Fitting a nanobody to a bacterial nucleotidyltransferase

A protein surface that mixes charged side chains with hydrophobic ones poses a double problem: a binder must cover the nonpolar parts while leaving the polar groups with partners or with water. The site on this bacterial nucleotidyltransferase was such a surface, built mainly from helices, and the binder was a 118-residue nanobody.

Target sequence: MSSASPMNTPEIIQAISPLIDTFDRFNIPYFIGGSVASSIHGRRRATQDVDIVAAIQRHHVQALVKVLENDYYIDGAMIRGAILNQSSFNMLHNDTGVKVDVFVLKSSDFARHELGRAREEVIEQGSRSFYVASPEDVILTKLNWWKMGGGISTRQWNDIVEVIKRTGDALDTVYLRQFAPHLGVTDILEQVLIDAGR

Starting nanobody: QVKLEESGGGLVQAGGSLRLSCAASGSISSINNVGWFRQAPGKEREFVADIIWKFGVPYYADSVKGRFTIYRDNYKNTVYLQMNSLKPEDTAVYYCNAIGIESLVQYWGQGTQVTVSS

Residues are numbered sequentially along each chain, without an antibody numbering scheme. All structures and binding outcomes here were computational predictions, with nothing measured.

At the start, the nanobody's CDR1 and CDR2 lay against the target's helical stretch from Arg112 to Arg117, where binder Asp50 formed a salt bridge with target Arg112. CDR3 reached across to the target's Asp172 and the helix following it. Each mutant was compared with its parent, the best design up to that point.

After Phe55Gln, the binder was predicted to bind far more loosely. In CDR2, the phenylalanine had packed against the target's Pro29, Leu115 and Tyr131. The mutant could not be placed reliably, so its contacts were unknown, but a polar amide was presumably a poor substitute for a ring on this hydrophobic patch.

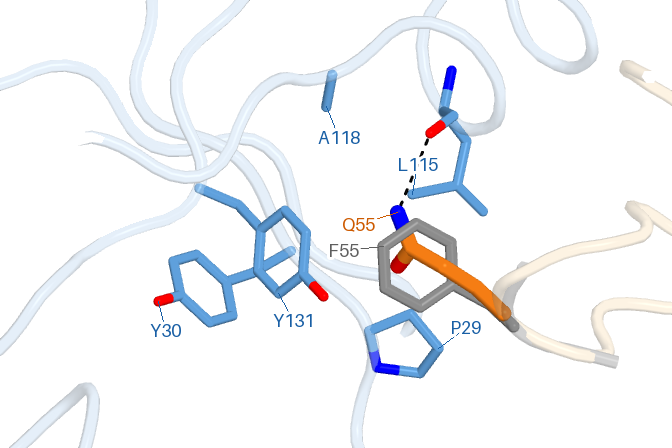
Phe55Gln near target Pro29, Leu115 and Tyr131, with the old side chain gray, the new one orange and target residues blue. Throughout, dashed lines are the polar contacts of just the one model drawn; a bond that most other predictions lack is treated as absent in the text.

With Leu104Phe, the modelled complex was much less stable. This CDR3 leucine had touched the target's His113, Tyr175, Gln178 and Phe179, whereas phenylalanine kept only His113 and Phe179. New contacts from binder Asn32 to target His113 and binder Ser103 to target Gln178 did not compensate. The flat, rigid ring probably fitted the space poorly.

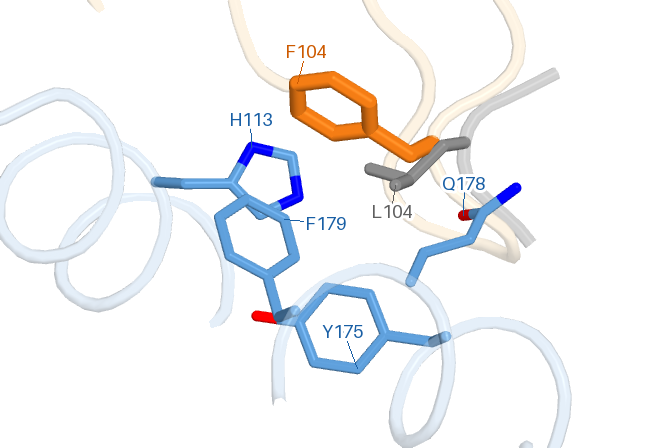
Leu104Phe with target His113, Tyr175, Gln178 and Phe179.

Tyr59Trp weakened the predicted binding. Both aromatic side chains at this CDR2 position lay against the target's Ser107 and Arg112. The larger ring thus found no new partner, although the contacts did not explain why it fared worse.

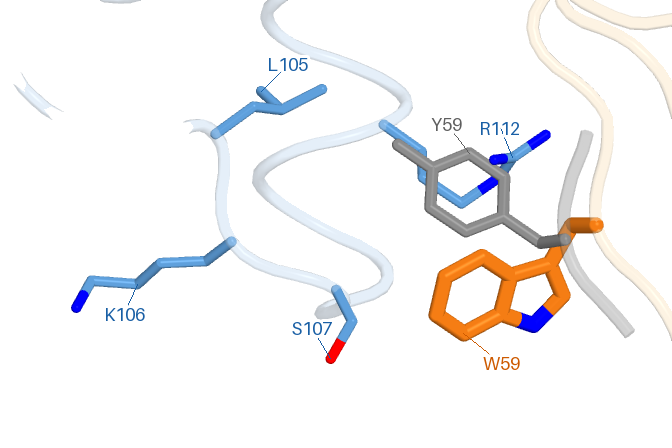
Tyr59Trp beside target Ser107 and Arg112.

The Ser103Arg mutant was expected to bind about as well as the parent. Serine, in CDR3, had hydrogen-bonded to target Asp172 through both its side chain and its backbone. Arginine kept the backbone bond and the packing on target Val174, but formed no salt bridge. The hydroxyl appeared dispensable, and the parent stayed unchanged.

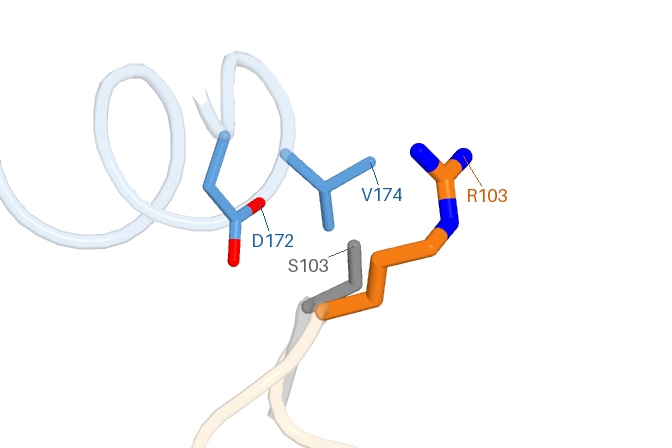
Ser103Arg with target Asp172 and Val174.

After Asn33Ile, the binder was predicted to bind more tightly. Asparagine at this CDR1 position had only grazed the target's Arg112 and His113, while isoleucine packed against both. Hydrogen bonds from binder Asn32 to target His113 and from binder Lys54 to the target's Gly116 backbone disappeared, so the nonpolar packing seemed to outweigh them. Even polar residues offer carbon chains and ring faces to pack against. This mutant became the parent.

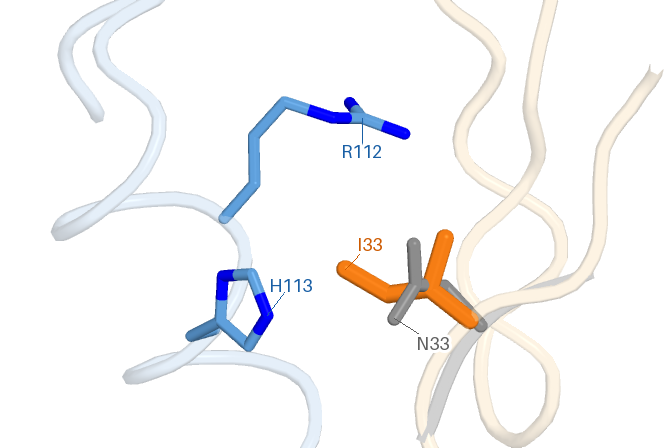
Asn33Ile beside target Arg112 and His113.

With Leu104Tyr, the computed stability of the complex fell sharply. Tyrosine kept leucine's contacts with the target's His113, Gln178 and Phe179 but lost Tyr175. Phenylalanine had lost the same partner, suggesting that an aromatic ring could not settle where leucine did.

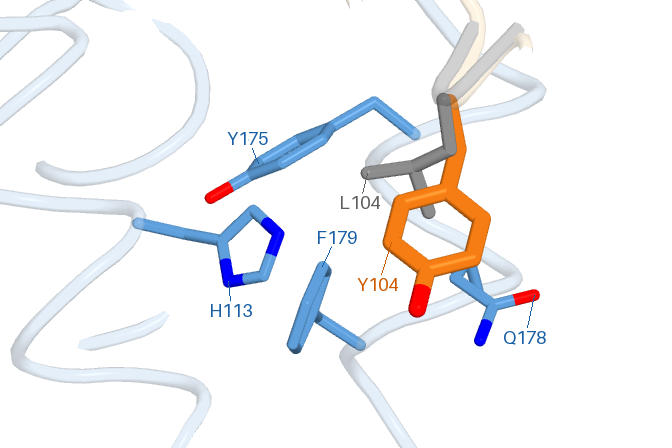
Leu104Tyr among target His113, Tyr175, Gln178 and Phe179.

Pro58Ala weakened binding in the prediction. This CDR2 proline had only brushed target Arg112, and alanine made no lasting contact. Its neighbor, binder Val57, gained packing on target Leu115 but lost a backbone hydrogen bond to target Arg112. Proline restricts backbone rotation, and may have held the loop in position for that bond.

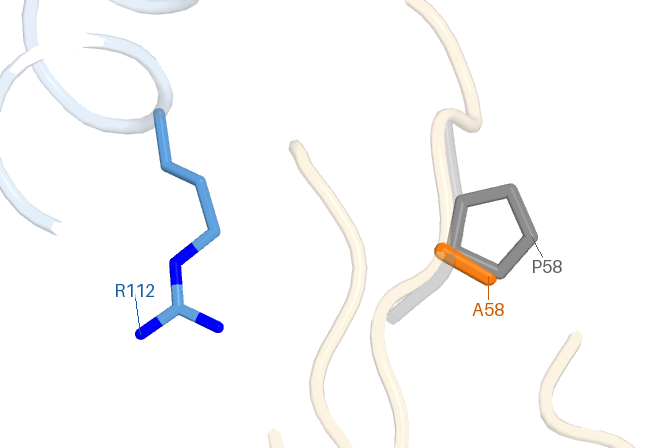
Pro58Ala near target Arg112.

The Pro58Thr mutant was predicted to bind less avidly than the parent. Threonine also had no persistent contact with the target, and the bond from binder Val57 to target Arg112 vanished again. The same loss from two different side chains supported a structural role for proline.

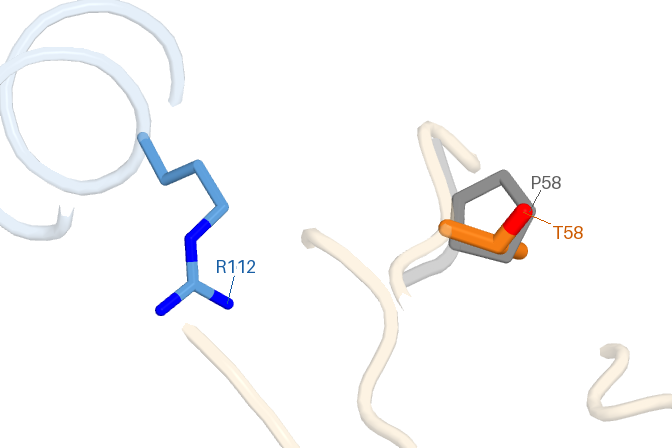
Pro58Thr near target Arg112.

After Phe55Val, the binder was expected to bind much more loosely. Valine still touched the target's Pro29 and Leu115 but no longer reached Tyr131, and a regained hydrogen bond from binder Lys54 to the target's Gly116 backbone did not make up the difference. Hydrophobicity alone was apparently insufficient.

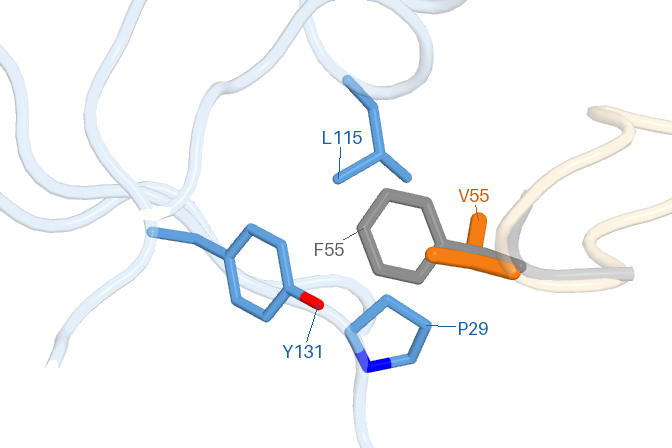
Phe55Val with target Pro29, Leu115 and Tyr131.

With Glu102Gln, the modelled complex was more stable. Both residues at this CDR3 position made only glancing contact with target Asp172, so no new contact accounted for the gain. A plausible reason was electrostatic: the amide removed a negative charge near the target's carboxylate while preserving the side chain's size. The substitution was carried forward alongside Ile33.

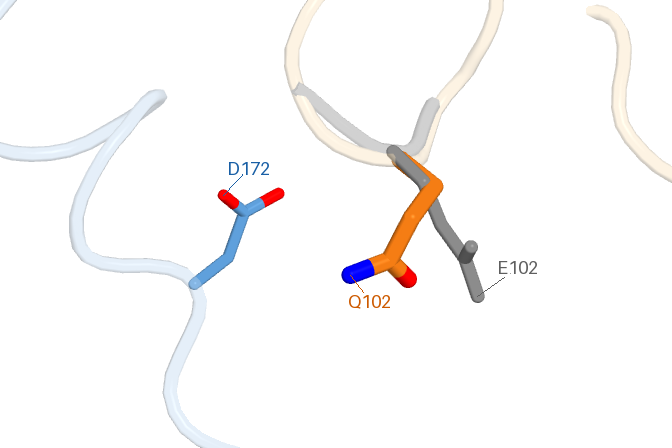
Glu102Gln near target Asp172.

Gln102Arg left the predicted binding essentially as it was. Arginine went beyond glutamine's slight contact, packing on target Asp172 and hydrogen-bonding to the backbone of target Ala170. Those gains may have been offset by the cost of ordering and desolvating a long, charged side chain. Removing the acid seemed to be what counted, and glutamine was retained.

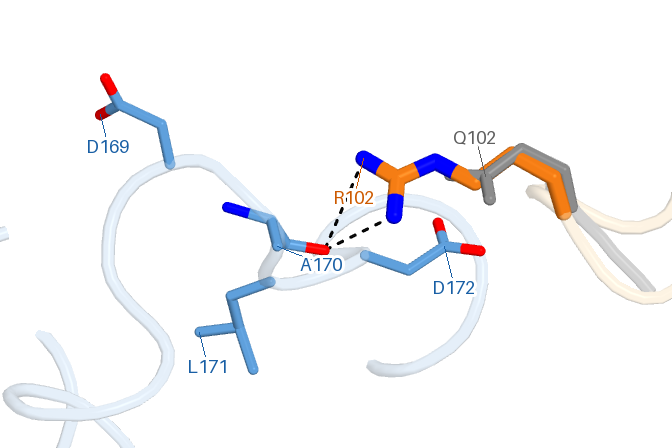
Gln102Arg beside target Ala170 and Asp172.

The Asn32Tyr mutant was expected to bind about as avidly as the parent. In this parent, the CDR1 asparagine hydrogen-bonded to both the side chain and backbone of target His113 and packed on target Gly116. Tyrosine kept the side-chain bond and spread across the target's His113, Gly116 and Arg117. Elsewhere, binder Lys54 regained its bond to target Gly116, but binder Ile101 lost packing on target Arg117 and binder Ser103 lost its side-chain bond to target Asp172. The exchange looked even, and asparagine stayed.

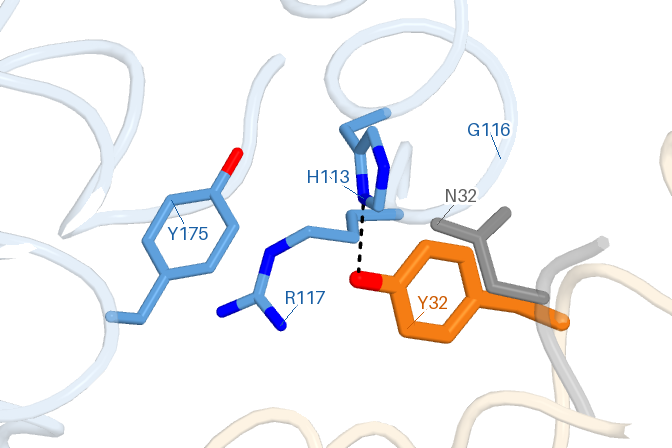
Asn32Tyr with target His113, Gly116 and Arg117.

After Phe55Ile, the computed binding was far looser. Like valine, isoleucine covered the target's Pro29 and Leu115 but missed Tyr131. Binder Asn32 also lost its bond to the target's His113 backbone, and binder Ile101 its packing on target Arg117. The patch seemed to need the reach and broad face of the phenyl ring.

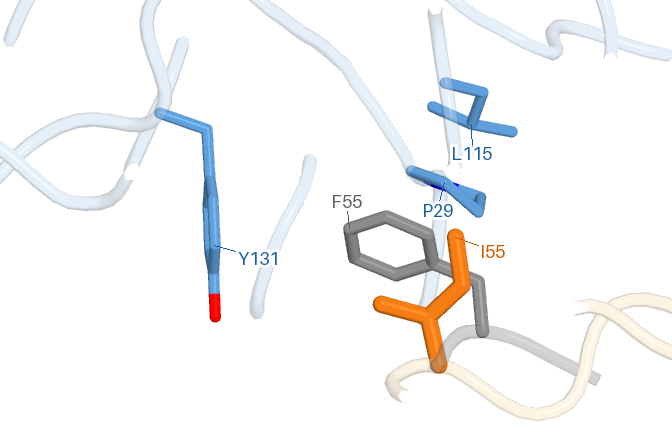
Phe55Ile with target Pro29, Leu115 and Tyr131.

With Leu104Met, the complex was predicted to be about as stable as before. Leucine now packed on the target's Tyr175, Gln178 and Phe179; methionine kept all of these and added His113. Its flexible chain presumably adapted where the rings could not, but with no clear advantage, leucine remained.

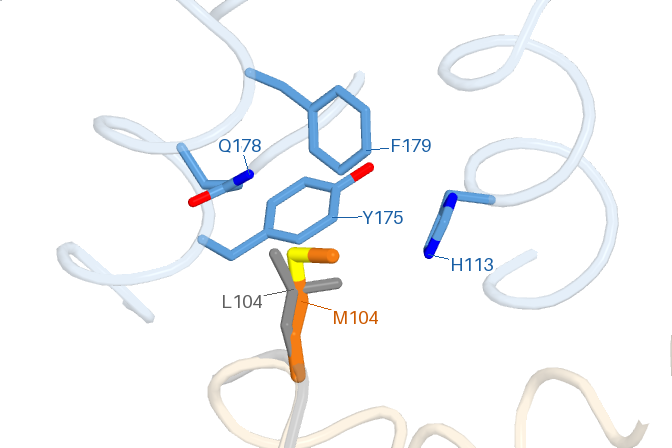
Leu104Met among target His113, Tyr175, Gln178 and Phe179.

Ile52Ser greatly weakened the predicted binding. The CDR2 isoleucine had rested on the target's Arg112 and Leu115, and the mutant yielded no trustworthy bound structure. A small, polar serine probably left that nonpolar surface uncovered.

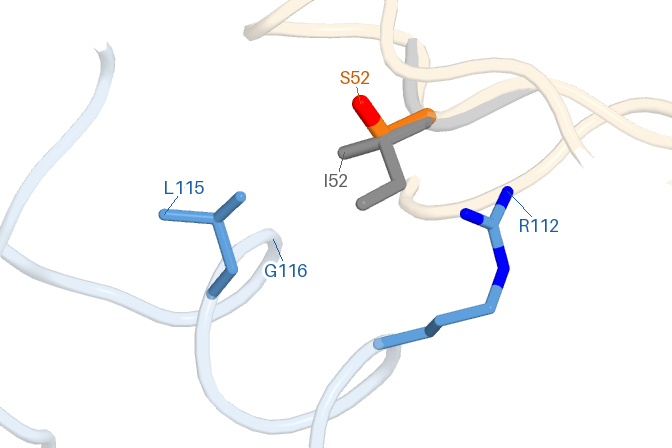
Ile52Ser, laid onto the parent's pose, with target Arg112, Leu115 and Gly116.

The Ile33Asn mutant was expected to bind less avidly than the parent. Packing on target His113 dwindled to a light touch, and binder Asn32 lost its bond to that residue's backbone, although binder Lys54 regained its bond to target Gly116. This reversal indicated that isoleucine still helped with Gln102 present.

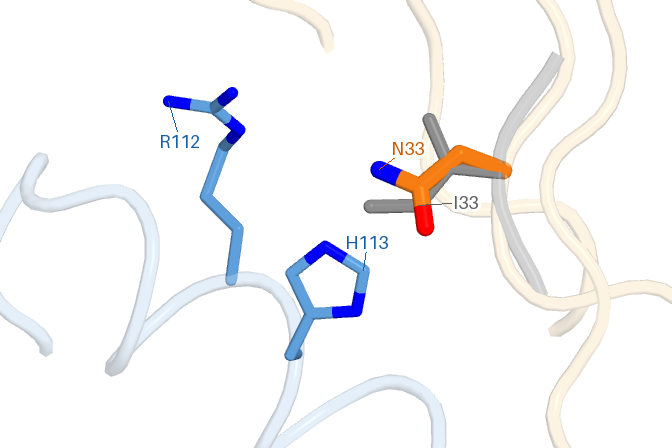
Ile33Asn beside target Arg112 and His113.

The best design was therefore Asn33Ile/Glu102Gln, predicted to bind far better than the starting nanobody, with a confidently modelled interface.

Final nanobody: QVKLEESGGGLVQAGGSLRLSCAASGSISSINIVGWFRQAPGKEREFVADIIWKFGVPYYADSVKGRFTIYRDNYKNTVYLQMNSLKPEDTAVYYCNAIGIQSLVQYWGQGTQVTVSS

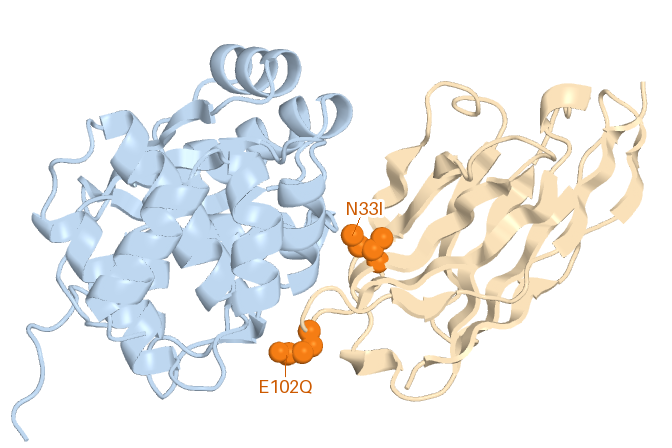
The final complex, with the target pale blue, the binder pale orange and the substituted side chains Ile33 and Gln102 as orange spheres.

For this target, the predictions favored well-shaped hydrophobic packing: binder Phe55 across target Pro29, Leu115 and Tyr131, binder Ile52 on target Arg112 and Leu115, and binder Ile33 on target His113. At binder position 104 they favored leucine or methionine, reaching target Tyr175. Binder Pro58 and Tyr59 were best left in place, and the salt bridge from binder Asp50 to target Arg112 persisted, though it was never tested. Binder positions 32 and 103 tolerated the larger residues tried, and 102 accepted glutamine or arginine. In the binder, the predictions argued against an acid at 102, aromatic rings at 104, smaller or polar side chains at 55, serine at 52 and asparagine at 33.